The target, human lysosomal thioesterase PPT2: SYKPVIVVHGLFDSSYSFRHLLEYINETHPGTVVTVLDLFDGRESLRPLWEQVQGFREAVVPIMAKAPQGVHLICYSQGGLVCRALLSVMDDHNVDSFISLSSPQMGQYGDTDYLKWLFPTSMRSNLYRICYSPWGQEFSICNYWHDPHHDDLYLNASSFLALINGERDHPNATVWRKNFLRVGHLVLIGGPDDGVITPWQSSFFGFYDANETVLEMEEQLVYLRDSFGLKTLLARGAIVRCPMAGISHTAWHSNRTLYETCIEPWLS

The starting antibody Fv: VH: QVQLVQSGAEVKKPGSSVKVSCKASGGTFSSYAISWVRQAPGQGLEYLGYIIPIFGTANYNEKFKGRVTITADKSTSTAYMELSSLRSEDTAVYYCARVGYDSRGYEPFDYWGQGTMVTVSS VL: DVVMTQSPLSLPVTLGQPASISCRSSQSLVYSDGNTYLYWFQQRPGQSPRRLIYKVSNRDSGVPDRFSGSGSGTDFTLKISRVEAEDVGVYYCMQGTHYPWTFGQGTKLEIK

Here is the predicted structure of the unmutated complex.
Amino acid sequence: SYKPVIVVHGLFDSSYSFRHLLEYINETHPGTVVTVLDLFDGRESLRPLWEQVQGFREAVVPIMAKAPQGVHLICYSQGGLVCRALLSVMDDHNVDSFISLSSPQMGQYGDTDYLKWLFPTSMRSNLYRICYSPWGQEFSICNYWHDPHHDDLYLNASSFLALINGERDHPNATVWRKNFLRVGHLVLIGGPDDGVITPWQSSFFGFYDANETVLEMEEQLVYLRDSFGLKTLLARGAIVRCPMAGISHTAWHSNRTLYETCIEPWLS
Amino acid sequence: QVQLVQSGAEVKKPGSSVKVSCKASGGTFSSYAISWVRQAPGQGLEYLGYIIPIFGTANYNEKFKGRVTITADKSTSTAYMELSSLRSEDTAVYYCARVGYDSRGYEPFDYWGQGTMVTVSS
Amino acid sequence: DVVMTQSPLSLPVTLGQPASISCRSSQSLVYSDGNTYLYWFQQRPGQSPRRLIYKVSNRDSGVPDRFSGSGSGTDFTLKISRVEAEDVGVYYCMQGTHYPWTFGQGTKLEIK
């Protein structure tokens, strides 16, 4: 039989958004137990990411306990950051495939479609003033806001991303790396037509330098130092990169070709 | 010059709800954080929660979570605080206060509303 | 929640004399960015609070230079070098480092 699948949603999202993904899994892997976690829905997805990690951790423990052979994670958008933190803080997780579906793994530096019609393009150049404060860090988007022009503020003020990336010292960093490395495969999915994740290469652990030039994963300091295990996973052949053009941010979990190409092969 | 003007005093019965408004003028409303603080007669200040209108949702003091709802209407530059299941100990002056954006970043409570007295009595 | 403890709670002062108000937090108020989010507010009788000091020692615009703030970590002080009649009111410290944000109990300053 197939390993159970746990689905974690993103910002302003809910379990209903994954109905098509559930259909695809049922068609190709009949009998698979799929749990779409119904926590932090809609506006609750703006709660601090560590609060979300704790809540999702509590929900996944019984599912993992019932499946000693392992489980798979499919984690969408902001949910991919929640899942990566879960894999770091759980010394007893049994995740085989961690499937990151257009997630801002190295951060976000762009207007989201949600806010685009409210704010001019200069919003991204000023959001650091909101986000790099204790008040801003109480909202999830600020937990992974990554302004390449204020990297010093990011490194010092980020309560989440700079910590799970090993960009700021933390007493648990060594343990977090060890736990994350227990994953069987890291499947990275995203593409240039996403329209929300900025730069879209963040889904593949790429990000802007100070000139807004995208540096690939292998050029990132966190990769080169192997801060949380990316270099080790790549050397092990455990990282799968599955870019796909022509898919907007809200369509990743409802595109059959994407599912068949990038997700289905990893649901053993 | 930022100004915060609140709705008028309210007298309520236990178990009912109250909704206080806070209309901002001056500055850019969407870049504020609007906080709510209350003060029972002869008592100190107690923080309820805040909203950053750009994100369209609020963060609450856990003591009040489930009873307080904080919202904002960007089109009218108005924030609202609604407190439900009122008790006599909720009798207080309710203030809105701004966490303002300026060259120094966000700094809390640089401007305060005039306060709204809410009296809960049977 | 971080507890903010003020002393004294009542402070009678002779006009022209100095006044000092202490505020202690139950946890360090130093945030990961190196800033200390400690604030002082004044509430005159019948009025809304007014911010005097932001981030430990920075006076707001329009606040007289007789007001000063100091301290670090968990111990903070507001000083008035020469108390004037208009200084009557209640003074509150507040921390903004740890959510939820919390106020001290207040110090009522009165003229003897």
């Amino acid at each position: 039989s197939y390993k159970p699948v746990i689905v974690v949603h993103g910002l302003f999202d809910s379990s209903y958004s994954f109905r098509h993904l559930l259909e695809y899994i049922n068609e190709t892997h009949p009998g698979t137990v799929v749990t779409v976690l119904d926590l932090f829905d809609g506006r609750e997805s703006l709660r601090p990411l560590w609060e979300q990690v704790q809540g999702f951790r509590e929900a996944v423990v019984p599912i993992m306990a019932k499946a000693p052979q392992g489980v798979h994670l499919i984690c969408y958008s902001q949910g991919g950051l929640v899942c990566r933190a879960l894999l770091s803080v759980m010394d007893d997780h049994n995740v085989d495939s961690f499937i990151s579906l257009s997630s801002p793994q190295m951060g976000q530096y762009g207007d989201t479609d949600y806010l685009k019609w409210l704010f001019p393009t200069s919003m991204r150049s000023n959001l650091y003033r909101i986000c790099y404060s204790p008040w801003g860090q109480e909202f999830s988007i600020c937990n992974y806001w990554h302004d390449p022009h204020h990297d010093d503020l990011y490194l010092n003020a980020s309560s989440f991303l700079a910590l799970i990336n090993g960009e700021r010292d933390h007493p648990n960093a060594t343990v977090w790396r060890k736990n994350f490395l227990r994953v069987g495969h890291l499947v990275l999915i995203g593409g240039p037509d996403d329209g929300v994740i900025t730069p879209w290469q963040s889904s593949f652990f790429g990000f802007y330098d100070a000139n807004e030039t995208v540096l690939e994963m292998e050029e990132q300091l966190v990769y080169l130092r192997d801060s949380f295990g990316l270099k080790t996973l790549l050397a092990r052949g455990a990282i799968v990169r599955c870019p796909m053009a022509g898919i907007s941010h809200t369509a990743w979990h409802s595109n059959r070709t994407l599912y068949e190409t990038c997700i289905e092969p990893w649901l053993s | 010059q930022v100004q915060l003007v609140q709705s008028g005093a309210e007298v309520k019965k236990p178990g009912s709800s109250v909704k206080v408004s806070c209309k901002a003028s001056g500055g850019t409303f969407s870049s504020y954080a609007i906080s709510w603080v209350r003060q029972a007669p002869g008592q100190g200040l107690e923080y309820l929660g805040y909203i950053i209108p750009i994100f369209g949702t609020a963060n609450y003091n856990e003591k009040f979570k489930g009873r307080v709802t904080i919202t904002a209407d960007k089109s009218t530059s108005t924030a609202y605080m609604e407190l439900s299941s009122l008790r006599s100990e909720d009798t207080a002056v309710y203030y809105c206060a701004r966490v303002g954006y300026d060259s120094r970043g966000y700094e809390p409570f640089d401007y305060w509303g005039q306060g709204t007295m809410v009296t809960v009595s049977s | 929640d971080v507890v903010m403890t003020q002393s004294p709670l009542s402070l009678p002062v002779t006009l022209g004399q100095p006044a000092s108000i202490s505020c202690r937090s139950s946890q360090s108020l130093v945030y990961s960015d190196g800033n200390t989010y400690l604030y002082w507010f004044q509430q005159r009788p019948g009025q809304s609070p007014r911010r005097l000091i932001y981030k430990v020692s920075n006076r707001d615009s329009g606040v007289p230079d007789r007001f000063s703030g100091s301290g670090s970590g968990t111990d903070f002080t507001l000083k008035i070098s020469r108390v004037e009649a208009e200084d009557v009111g209640v003074y509150y410290c507040m921390q903004g480092t740890h959510y939820p944000w919390t106020f001290g109990q207040g110090t009522k300053l009165e003229i003897k």

The site was largely helical. Target P134, W135 and F139 lay under loops from both antibody chains, while CDR-H2 reached a hydrophobic patch around F119 and M123. Charged R43, R47, R129 and E138 also met the binder.

Every structure and outcome here was computed, and nothing was measured. Binder residues carry H: (heavy) or L: (light), target residues have no prefix, and numbering is sequential along each chain.

## Candidate 1

The CDR3 loops took three swaps: V to D at position H:99, Y to W at L:99 and W to Y at L:101. Computed binding probably went down. The pose shifted and L:99 lost E138, although L:Y101 kept against W135. H:D99 only grazed W135, where an unpaired charge may have been costly.

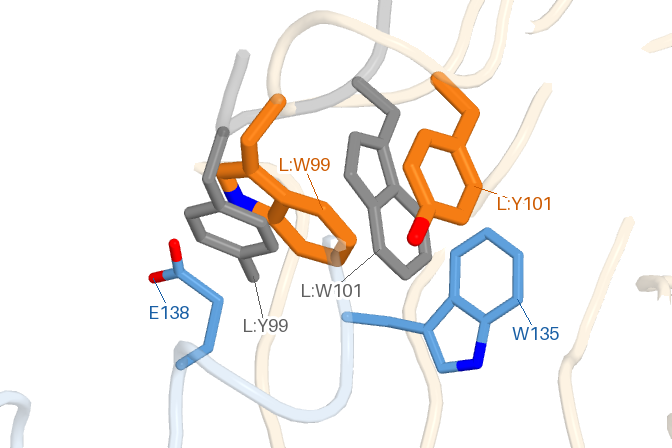
W to Y at L:101 and Y to W at L:99 with W135 and E138, showing old side chains gray, new ones orange and target residues blue. Dashes in these pictures mark polar contacts in a single prediction; a bond that most other predictions lack is treated as absent in the text.

## Candidate 2

Swapping I to F at position H:54 and G to K at H:56 in CDR-H2, with Y to M at L:31 in CDR-L1, gave a far poorer predicted binder. Previously, H:I54 had covered L115, F119 and M123, the H:G56 backbone had hydrogen-bonded to R43, and L:Y31 had rested on P134 and A157. The new pose was too uncertain to assign blame.

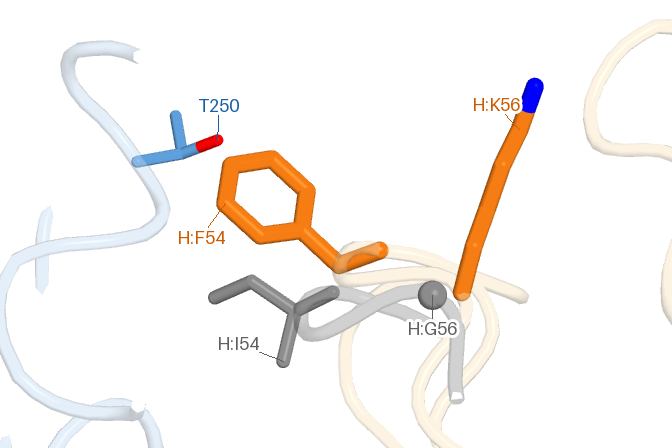
I to F at H:54 and G to K at H:56 with T250, the old binder laid onto the new pose.

## Candidate 3

I to M at position H:54, Y to D at H:101 in CDR-H3 and Y to K at L:99 left the ranking about level. H:D101 formed a salt bridge with R129, as did L:K99 with E138, and methionine traded L115 for I130. However, the pose shifted and H:G56 and H:T57 lost R43, perhaps offsetting those gains. The start remained the working design.

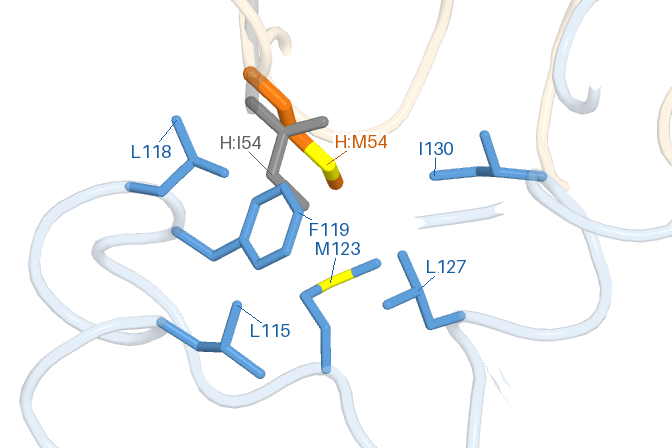
I to M at H:54 among L115, L118, F119, M123, L127 and I130.

## Candidate 4

With H to Y at position L:98, Y to W at L:99 and W to Y at L:101, all in CDR-L3, this candidate ranked higher and became the working design. L:Y101 preserved the packing on W135, reached P134 and hydrogen-bonded to both backbones. L:W99 kept E138, H:Y47 gained a hydrogen bond to W135, and L:98 made no lasting contact either way.

Candidate 1 shared two of these swaps, which casts suspicion on its H:D99, though L:98 also differed.

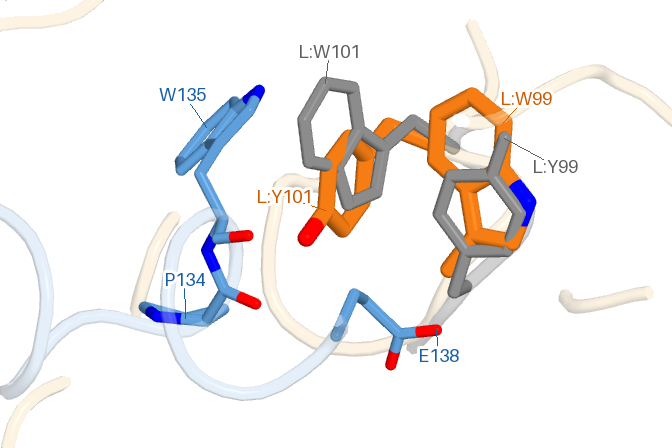
W to Y at L:101 and Y to W at L:99 beside P134, W135 and E138.

## Candidate 5

V to G at position H:99 came with a reversal, Y to H at L:98. Computed binding went up, and both were kept. The valine had by now been touching W135, whereas glycine and both L:98 variants lacked steady contacts. H:F55 also lost its backbone bond to R43, so the contacts do not explain the gain. Glycine may have let CDR-H3 settle more easily around W135.

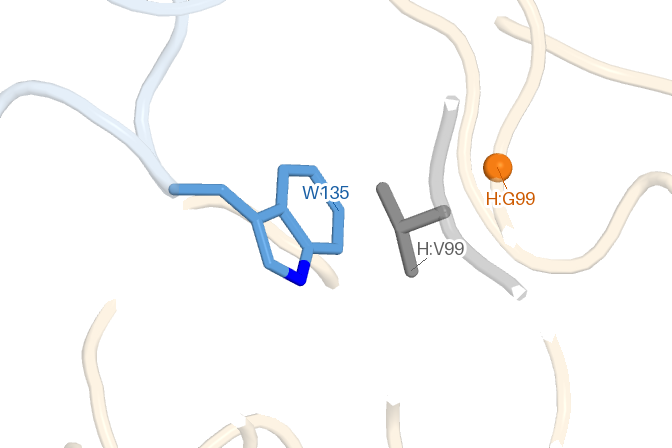
V to G at H:99 beside W135.

## Candidate 6

S to H at position H:31 in CDR-H1, plus G to V at H:99 and R to Y at H:104 in CDR-H3, ranked lower. Histidine leaned on M123, which serine had only brushed, valine returned to W135, and H:104 stayed clear of the target. The restored valine was a plausible cause, but was not tested alone.

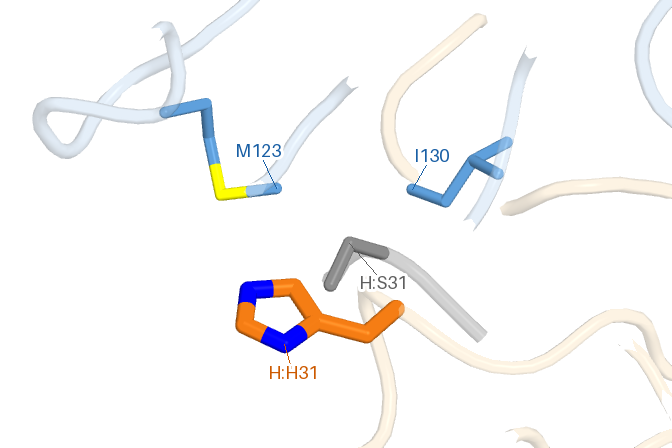
S to H at H:31 with M123 and I130.

## Candidate 7

Pairing Y to W at position H:50 in CDR-H2 with G to V at H:99 sent computed binding sharply down. Tryptophan kept W135 and F139 and reached E138, but lost tyrosine's hydrogen bond to the W135 backbone. Valine again met W135, while H:Y106 came off I130, L:Y39 off W135 and L:W99 off E138. Two larger side chains may have crowded the centre of the interface.

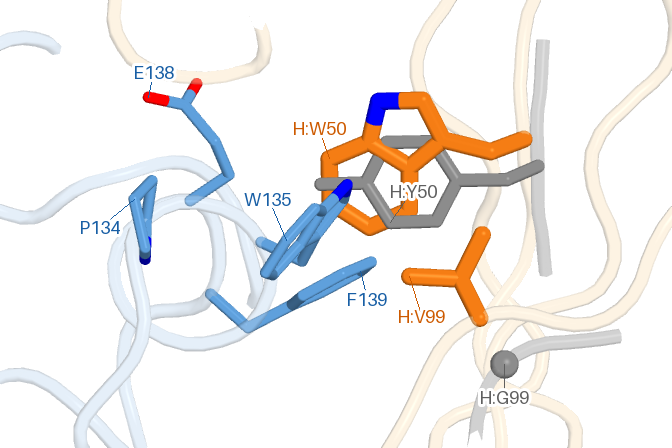
Y to W at H:50 and G to V at H:99 around P134, W135, E138 and F139.

## Candidate 8

The swaps were N to R at position H:59 in CDR-H2, P to A at H:108 in CDR-H3 and H to K at L:98. Predicted binding hardly moved. Where asparagine had made glancing contacts, arginine formed salt bridges with E51 and E138, but nearby R47 may have repelled it. Alanine retained proline's contact with W135, and L:98 remained unengaged.

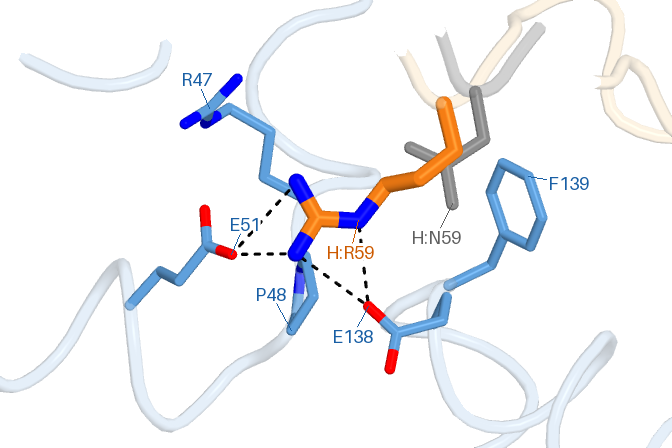
N to R at H:59 with R47, P48, E51, E138 and F139.

## Candidate 9

A single swap, S to D at position H:31, made a better predicted binder and the new working design. Serine had skimmed M123 and I130; aspartate settled against M123, and H:F55 gained L127. Its negative charge might suit the neighbourhood of R129, although no salt bridge appeared.

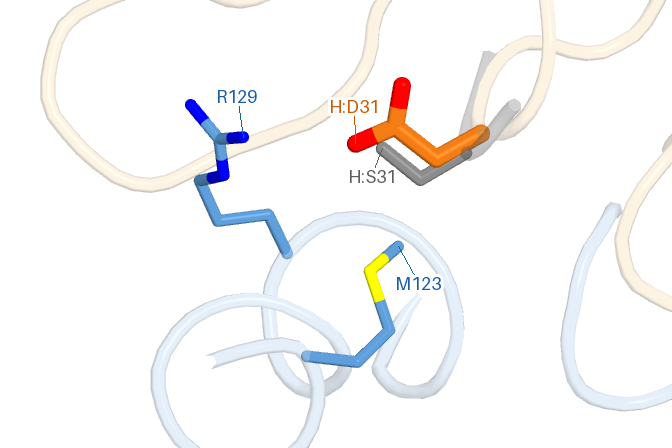
S to D at H:31 with M123 and R129.

## Candidate 10

After D to Y at position H:31 and G to V at H:99, computed binding went down. Tyrosine kept M123 and added N126, and valine touched W135. Meanwhile H:Y101 and H:Y106 lost I130, and H:N59 lost its hydrogen bond to E138. Valine may have disturbed CDR-H3, but removing the aspartate could also have mattered.

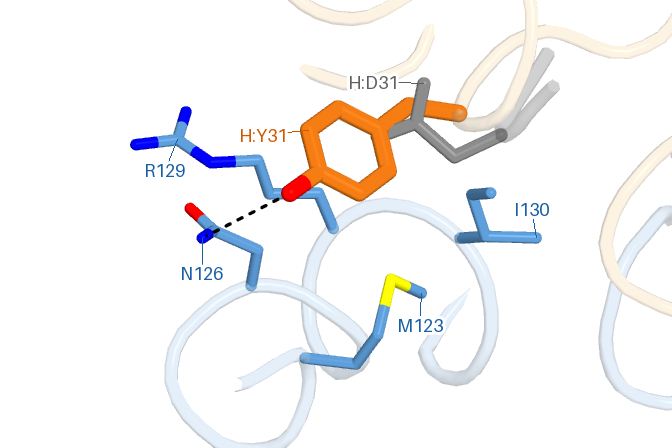
D to Y at H:31 with M123, N126, R129 and I130.

## Candidate 11

S to F at position H:30 in CDR-H1 ranked about the same. Serine had no stable partner, whereas the ring reached M123. H:I54 gained L118 and P120, but H:Y101 lost I130. Extra hydrophobic contact here apparently offered little net benefit.

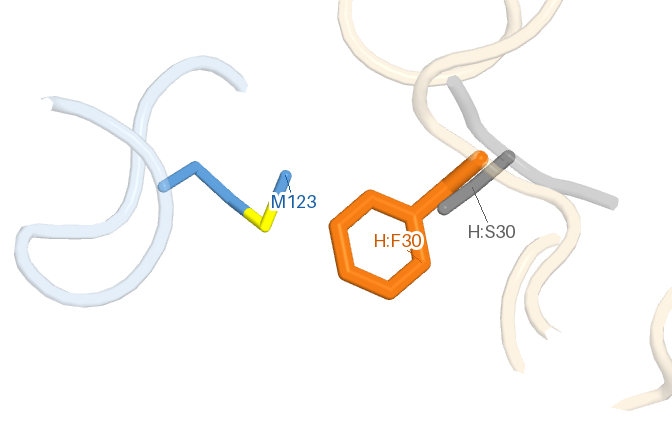
S to F at H:30 beside M123.

## Candidate 12

D to S at position H:102 in CDR-H3 and S to T at L:32 in CDR-L1 made no clear difference to computed binding. Neither H:102 residue held the target. Threonine turned a fleeting contact with N156 into a hydrogen bond to its backbone, possibly just replacing one to water.

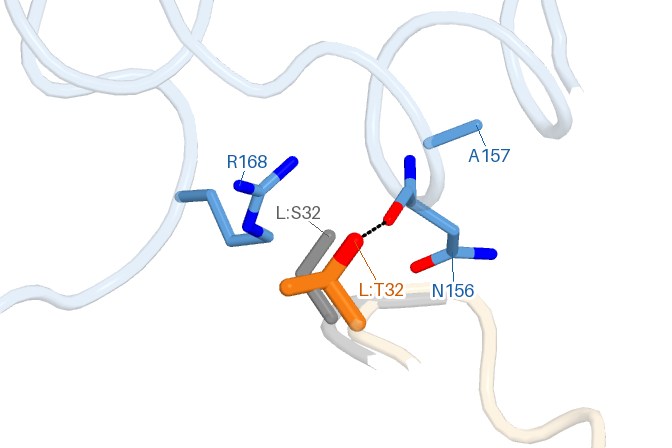
S to T at L:32 with N156, A157 and R168.

## Candidate 13

With R to H at position H:104 alone, the ranking held steady. Arginine had only grazed D152 and histidine found no regular partner, suggesting that this position contributed little.

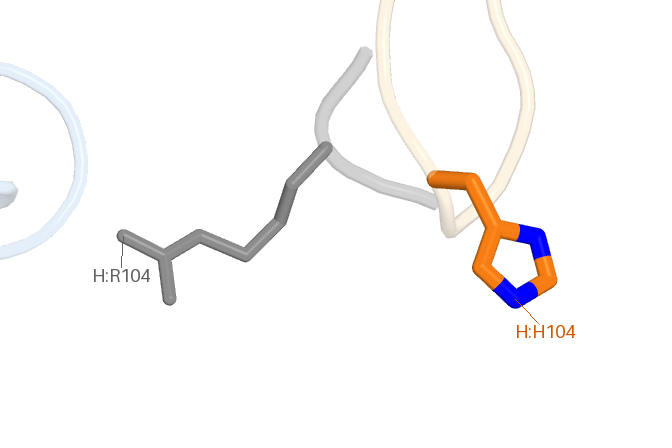
R to H at H:104, the old binder laid onto the new pose, with no target residue near enough to draw.

## Candidate 14

R to Y at position H:104 and Y to V at H:111 in CDR-H3, with Y to F at L:101, gave a comparable predicted binder. Neither new heavy-chain residue engaged the target. Phenylalanine lay against P134 and W135 without tyrosine's hydrogen bond, so the hydroxyl seemed dispensable.

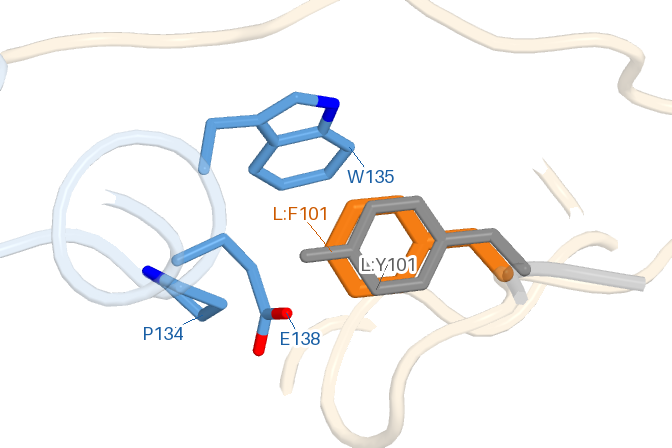
Y to F at L:101 with P134, W135 and E138.

## The final design

Candidate 9 was best overall and ranked far higher than the start. It carried S to D at H:31, V to G at H:99, Y to W at L:99 and W to Y at L:101.

Its sequence: VH: QVQLVQSGAEVKKPGSSVKVSCKASGGTFSDYAISWVRQAPGQGLEYLGYIIPIFGTANYNEKFKGRVTITADKSTSTAYMELSSLRSEDTAVYYCARGGYDSRGYEPFDYWGQGTMVTVSS VL: DVVMTQSPLSLPVTLGQPASISCRSSQSLVYSDGNTYLYWFQQRPGQSPRRLIYKVSNRDSGVPDRFSGSGSGTDFTLKISRVEAEDVGVYYCMQGTHWPYTFGQGTKLEIK

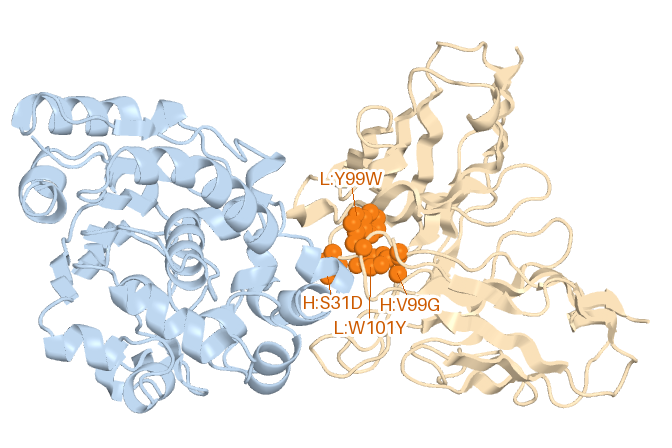
The final complex, with the target pale blue, the binder pale orange and side chains that differ from the start as orange spheres.

The predictions favored a largely aromatic enclosure for P134 and W135, built from H:Y50, H:Y106, H:P108, L:Y31, L:Y37, L:Y39 and tyrosine or phenylalanine at L:101. Hydrophobic H:I52, H:I54 and H:F55 covered the surface spanning F119, I130 and F139, while H:Y101 lay on R129 and I130, and L:W99 on E138. Hydrogen bonds tied CDR-H2 to R43, R47 and E138, and L:D33 to N156.

Aspartate at H:31 was the only gain traced to a single swap. Glycine looked preferable at H:99, since every candidate restoring valine ranked lower, though always alongside other swaps. The predictions argued against adding bulk beside W135 at H:50 and H:99, and against replacing H:I54, H:G56 and L:Y31 together. Candidates with new salt bridges brought no clear computed benefit.